Our target is a phage protein.

Target sequence: MINFDVQKELGYYSDEEAAGPIEMHHIVYRSHGGVDHFYSKIALPAGFHKGNRGPHLNKKTDKALKEAMQKELFAAFQEFATYDINAILTILQPENKRSREKICRQMEKTKNIAGEYKAEDIVRTLMGGRLH

Starting minibinder: QENDVLEFLEAFYEIQKKYKKLIRELFKRAKKQGGSKNEAFAEIEELQAEYDREWDRLLNLAKLREERRRRRRRQ

This is the structural model for those sequences.
């Protein structure tokens, strides 16, 4: 429901906002630790994506997208208290080998004694090191 | 501007929603049966392939829509 929740808050797109091709917006920027996986991107029309209400120019929109992603990640990791790395990668479906390796590197420092990862630590890591 | 932008956005969302739900249900089943998280994964390869095909089909349709829109503007 990430698109519907954000769209309800923002209302309908204007003609200028609906213009142009559909683009994939990285919700957590790669420079902030973002990785390409199943939850990392949202489809936006180019006019909105780059426009005044879009996530690059509007802090409220950016925050709303991050909060929605975080909510979806907590839902994805709700069945167990801890997960091993293979379960994390299965839930996330990283797009390529580089993204898979980056997730493994980012998770490593949060590993518990049993070699598993707490759900909150997983989500915090995927959100760029902090919860939103 | 046509409402087809919203139709494509909704279609991308519904494909994502579908496959996210299927993966979560596999983990629910593994938990309920007392099994390893890894044993639920036998079905994942087929689900991933289906997701990739549906996603690529929508991406191609969106690209074709944009090409038709650009041609109309050049007239």
């Amino acid at each position: 429901m990430i698109n519907f929740d954000v769209q309800k808050e923002l209302g309908y797109y204007s003609d200028e906002e609906a213009a142009g091709p559909i683009e994939m917006h990285h919700i957590v920027y790669r420079s902030h630790g973002g990785v390409d996986h199943f939850y990392s991107k949202i489809a936006l029309p180019a006019g909105f994506h780059k426009g005044n209400r879009g996530p690059h120019l509007n802090k409220k929109t950016d925050k709303a997208l991050k909060e929605a992603m975080q909510k979806e990640l907590f839902a994805a990791f709700q069945e167990f208290a801890t997960y091993d790395i293979n379960a994390i990668l299965t839930i996330l479906q990283p797009e390529n080998k580089r993204s898979r390796e980056k997730i493994c590197r980012q998770m490593e420092k949060t590993k518990n004694i049993a070699g598993e990862y707490k759900a909150e630590d997983i989500v915090r890591t995927l959100m760029g090191g902090r919860l939103h | 501007q046509e409402n087809d932008v919203l139709e494509f956005l909704e279609a991308f969302y519904e494909i994502q929603k579908k496959y996210k739900k299927l993966i979560r249900e596999l983990f629910k089943r593994a938990k309920k049966q007392g099994g390893s998280k890894n044993e639920a994964f036998a079905e994942i390869e087929e689900l991933q392939a289906e997701y990739d095909r549906e996603w690529d089909r929508l991406l191609n349709l969106a690209k074709l829509r944009e090409e038709r829109r650009r041609r109309r503007r050049r007239q």

Every structure and every verdict on binding here is computed, not measured.

## Trial 1: I15Y/K28R

We begin with I15Y/K28R, which is predicted to weaken binding relative to the starting design, our first template. Both positions lie on the binder's first helix, where I15 has no lasting contact with the target and K28 rests against target E79. With both mutated, the model cannot place the binder reliably, so we cannot tell which is responsible. We keep the template.

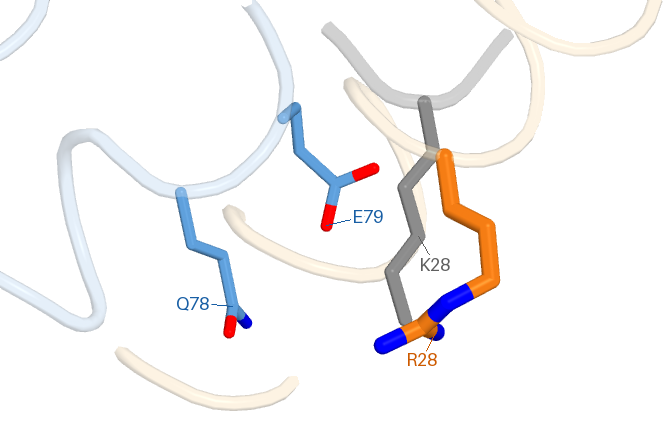
K28R beside target Q78 and E79, with the old side chain in gray, the new one in orange and target residues in blue. Each close-up shows one of several predicted models, with close polar atoms joined by dashes; a bond that most other predictions lack is treated as absent in the text.

## Trial 2: V5T/Y13Q

V5T/Y13Q makes the design less likely to bind, by the model. Binder V5 sits against target P45, whereas threonine only grazes that area. Binder Y13 lies across target M1, I2, N3 and F4, and glutamine keeps only N3. Binder F12 also loses target M24. The polar replacements probably cover this surface less well, and neither is kept.

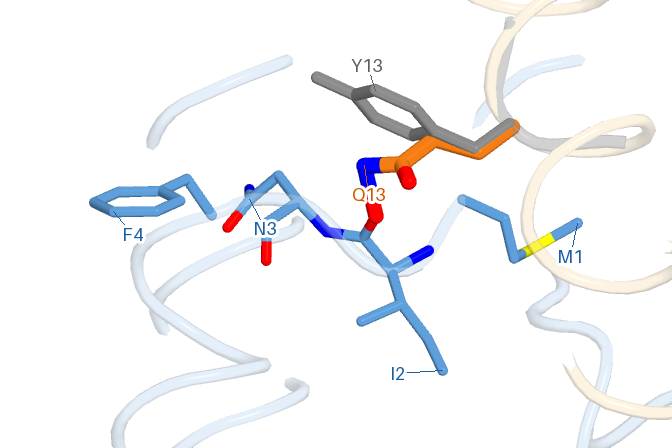
Y13Q with target M1, I2, N3 and F4.

## Trial 3: L9M/E66Q

Next comes L9M/E66Q, predicted to diminish binding. In the template, L9 nestles among target Y13, A43, L44 and P45, while E66, on the binder's second helix, meets target G20 and P21. The variant has no dependable pose. Flexible methionine may fit less snugly than branched leucine, but the lost charge at 66 could also matter. We drop both.

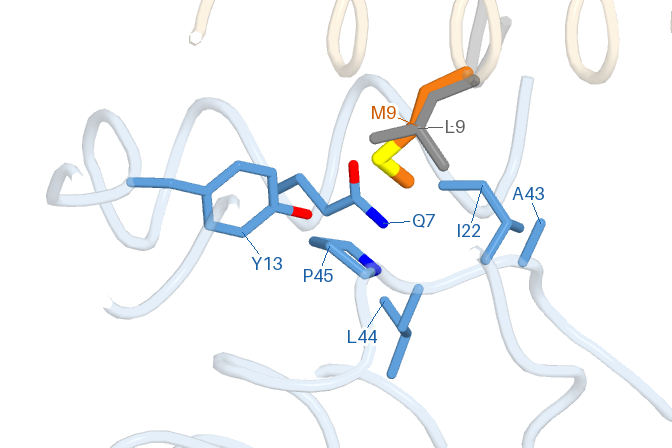
L9M among target Y13, I22, A43, L44 and P45.

## Trial 4: L9H

Now take L9H alone: it is predicted to weaken binding, and we discard it. The binder's placement becomes uncertain, and this time a single mutation is responsible. Leucine's surroundings, including target A43, L44 and P45, are largely nonpolar. A reasonable inference is that they accommodate a polar histidine ring poorly.

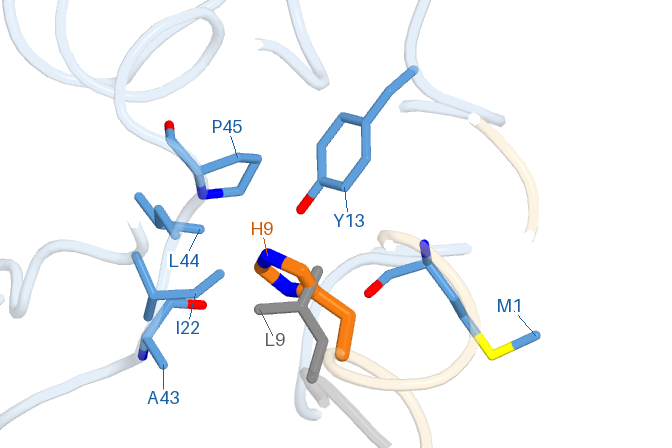
L9H with target Y13, I22, A43, L44 and P45.

## Trial 5: E10V/Y19V/F41K

With E10V/Y19V/F41K, the model finds binding less likely. The binder adopts a different pose, in which its position 10 meets target A68 instead of F4. Binder Y19 lay against target F38, and binder F41 against target N86, A87 and T90, but neither replacement finds a stable partner. Losing those rings may release the original arrangement. The template stands.

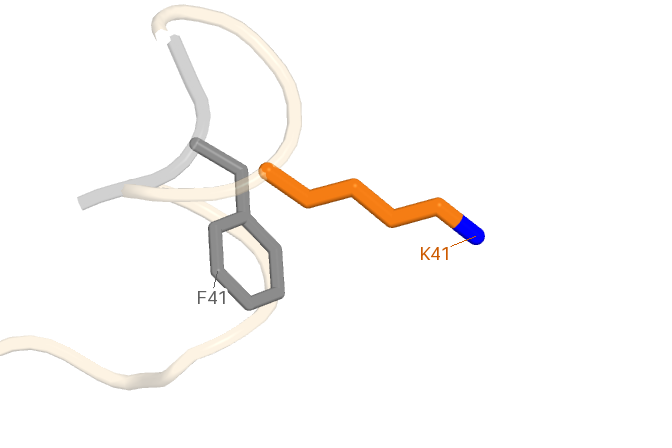
F41K, with the old binder overlaid on the new pose and no target residue near enough to draw.

## Trial 6: V5F/F12M

V5F/F12M is predicted to diminish binding sharply. Binder V5 normally touches target P45, and binder F12 covers target I22, M24 and A43. A bulky ring at 5 might crowd the proline, while methionine at 12 gives up a broad, flat face. Without a trustworthy pose, both ideas remain guesses, and we leave the pair behind.

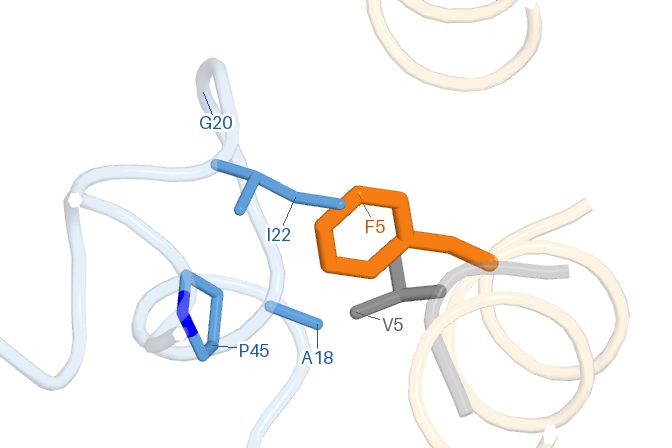
V5F near target A18, G20, I22 and P45.

## Trial 7: L9R/E66A

L9R/E66A leaves the design far less likely to bind, by the model, and is set aside. No convincing pose emerges. Arginine brings a charge to leucine's nonpolar site, and alanine shortens the side chain that reached target G20 and P21. Burying a charge is costly, which fits what L9H suggests, though we cannot separate these mutations.

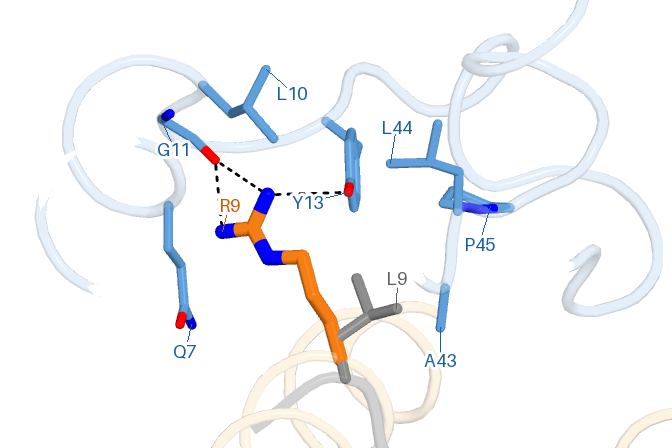
L9R with target Q7, Y13, A43, L44 and P45.

## Trial 8: F8T/K28W

For F8T/K28W, the prediction is weaker binding. Tryptophan at 28 keeps target E79 and adds F80, but threonine at 8 hardly reaches target I22, where phenylalanine sat. Elsewhere, binder F12 loses target M24, binder Y13 loses target I2, and binder I23 trades target I91 for Q93. The lost hydrophobic contact seems to outweigh the gains, so the template stays.

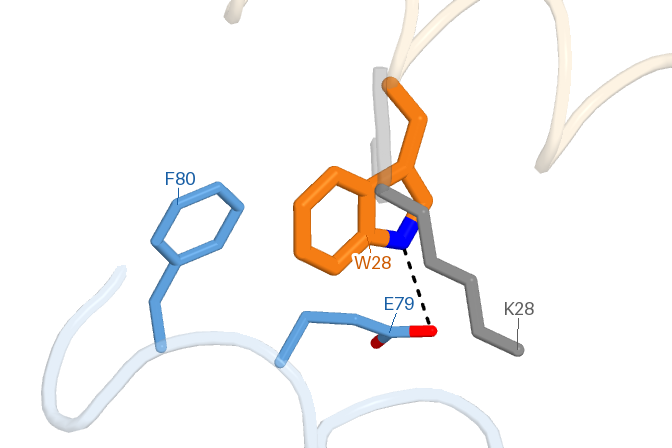
K28W beside target E79 and F80.

## Trial 9: K17R/F27L/K37L

K17R/F27L/K37L is predicted to boost binding. Binder K17 had no regular partner, and arginine reaches target M1. Binder F27 spread over target E79, F80, A87, T90 and I91, while leucine keeps just I91. On the second helix, K37L exchanges target F80 and a hydrogen bond to the T82 backbone for target A87.

Meanwhile, binder Y13 leaves target I2 and gains a hydrogen bond to the backbone of target A43, and binder Q48 loses its hydrogen bond to target Q93. Perhaps the leucines let the binder settle better against the target helix carrying A87 and I91, but no mutation can take sole credit. All three enter the new template.

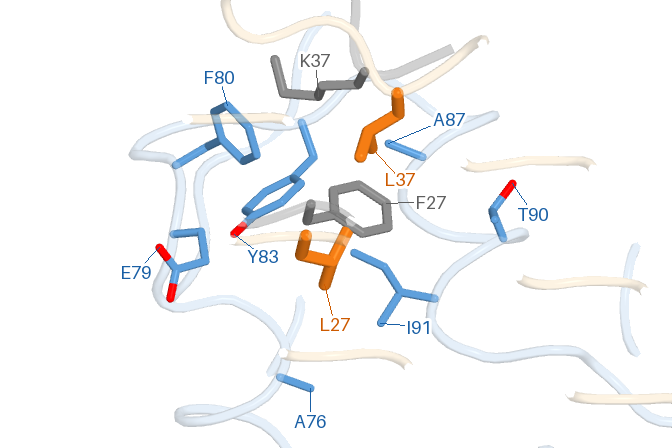
F27L and K37L with target E79, F80, Y83, A87, T90 and I91.

## Trial 10: K28R

K28R on its own leaves predicted binding about the same. Arginine stays against target E79 and adds a salt bridge to it. Why no benefit? Possibly because pairing charges means giving up their favorable interactions with water. We retain lysine.

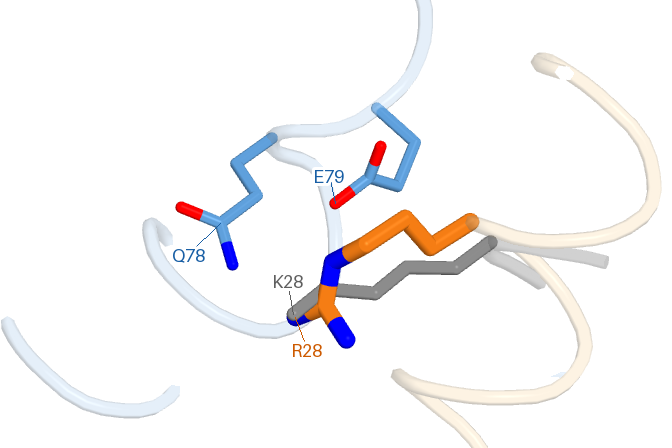
K28R next to target Q78 and E79.

## Trial 11: Y19R

Y19R is predicted to strengthen binding. Arginine preserves tyrosine's contact with target F38 and adds hydrogen bonds to target Y39 and the backbone of I91. Nearby, binder Q16 now leans on target F38, and binder K20 on target E72. Arginine seems to suit this spot because its long stem can lie along a ring while its tip reaches polar partners. R19 joins the template.

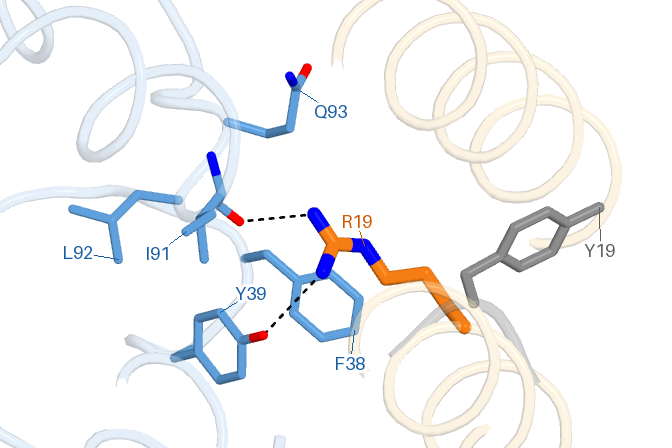
Y19R with target F38, Y39, I91, L92 and Q93.

## Trial 12: Q16F/K28R/F41V

The model rates Q16F/K28R/F41V less likely to bind. Binder Q16 touched target M1 and F38, and phenylalanine now meets target F4, F38, Y39 and E72. Arginine at 28 stays on target E79, while valine at 41 keeps target A87 and T90 but loses N86.

The pose shifts, however. Binder Y13 loses its hydrogen bond to target A43, and binder R19 swaps its bond to target Y39 for one to the T90 backbone. The larger residue at 16 may push the helix aside, though this trial does not isolate it. The template is unchanged.

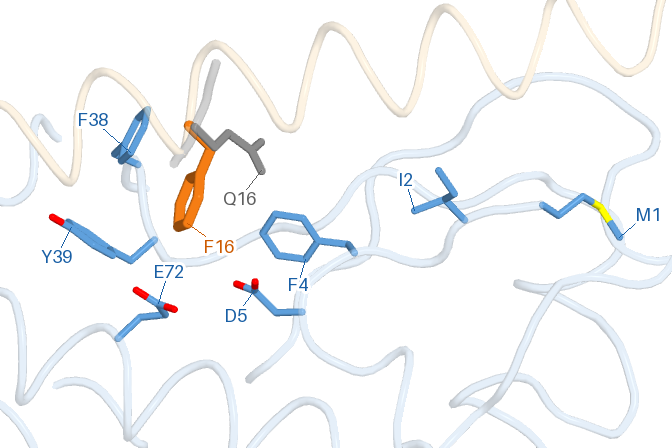
Q16F among target M1, F4, F38, Y39 and E72.

## Trial 13: L6Y

L6Y is predicted to diminish binding. Like leucine, the tyrosine lies against target Y13, and it adds a hydrogen bond to that residue's backbone. But the binder's own Y13 loses target I42 and its bond to target A43, and binder R19 loses its bond to target Y39. A local gain apparently comes at a cost further along the helix, so leucine stays.

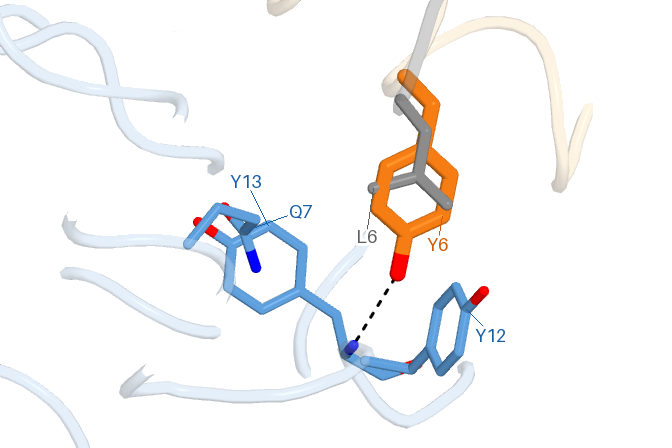
L6Y with target Q7, Y12 and Y13.

## Trial 14: F41M

With F41M, predicted binding is essentially unchanged. Methionine holds target A87 and T90 and lets go of N86. Binder E45 gains a hydrogen bond to target T90, while binder F12 and Y13 lose target A43 and I42, respectively. Position 41 appears not to need a ring, but the mutation is not carried forward.

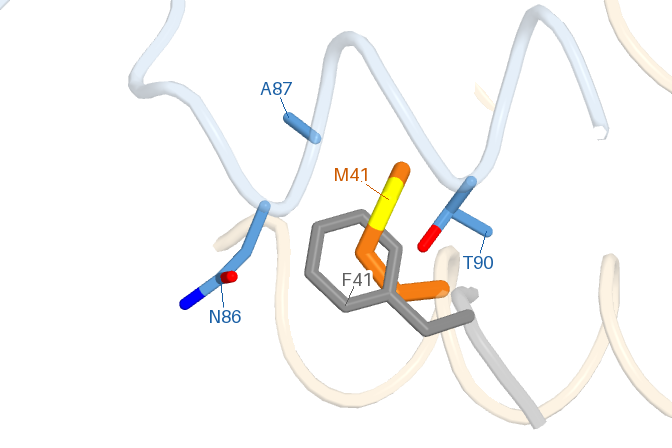
F41M beside target N86, A87 and T90.

## Trial 15: L6M/L27T/E66Q

L6M/L27T/E66Q is predicted to weaken binding greatly. In the template, L6 touches target Y13, L27 meets target E79 and I91, and E66 meets target G20 and P21. Small, polar threonine may be a poor neighbor for I91, but the variant's pose is too uncertain for contacts to explain the result. We keep none of these.

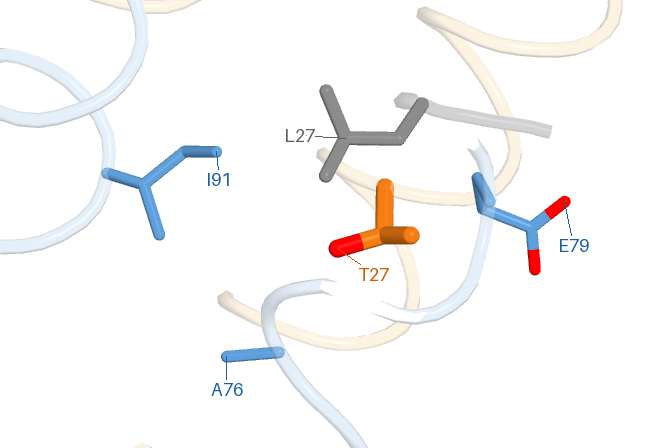
L27T with target A76, E79 and I91, the variant overlaid on the earlier design's pose.

## Trial 16: F41V/W55R

F41V/W55R makes the design more likely to bind, by the model. Valine keeps target A87 and T90 without N86. Binder W55 rested on target M24, whereas arginine has no consistent contact, and binder F12 picks up M24 while leaving target I22. Binder E2 and L27 gain target A18 and F80, respectively, although binder L9 loses target Y13 and binder R19 loses its bond to target Y39.

Removing the bulky rings may let the helices seat better. Since F41V also appears in trial 12, with the opposite outcome, we credit only the pair, and carry both forward.

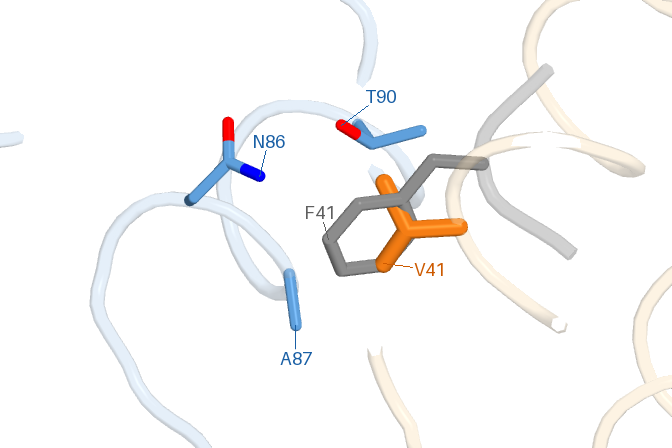
F41V with target N86, A87 and T90.

## What the target wants

That last template is our best design. It carries K17R/Y19R/F27L/K37L/F41V/W55R, has a confidently modelled interface, and is predicted to bind far better than the start.

Final sequence: QENDVLEFLEAFYEIQRKRKKLIRELLKRAKKQGGSLNEAVAEIEELQAEYDRERDRLLNLAKLREERRRRRRRQ

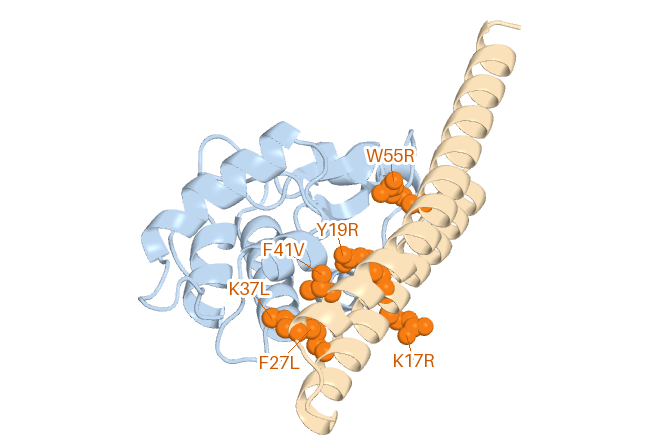
The whole final complex, with the target in pale blue, the binder in pale orange and side chains that differ from the start as orange spheres.

So what do the predictions favor? Along the binder's first helix, they favor hydrophobic V5, L6, F8, L9 and F12 against target Y13, I22, M24, A43 and P45. The evidence is most direct for the leucines at 6 and 9, each mutated alone. Binder Y13 adds a hydrogen bond to the target's A43 backbone.

In the middle, they favor arginine at 19, the only improvement traced to a single mutation, lying against target F38 and bonding to the I91 backbone. Beside it, binder K20 pairs with target E72. Around target F80, A87 and T90, the best design uses aliphatic L27, L37 and V41, each introduced alongside other mutations. Lysine and arginine serve about equally at binder position 28, and position 55 can do without tryptophan, at least with valine at 41.

The predictions argue against polar or charged residues at binder position 9 and tyrosine at 6. Less directly, they discourage trading the hydrophobic contact residues for small polar ones, or adding bulk at 5 and 16. And they do not reward every new hydrogen bond or salt bridge, so whenever you add one, check what the rest of the interface gives up.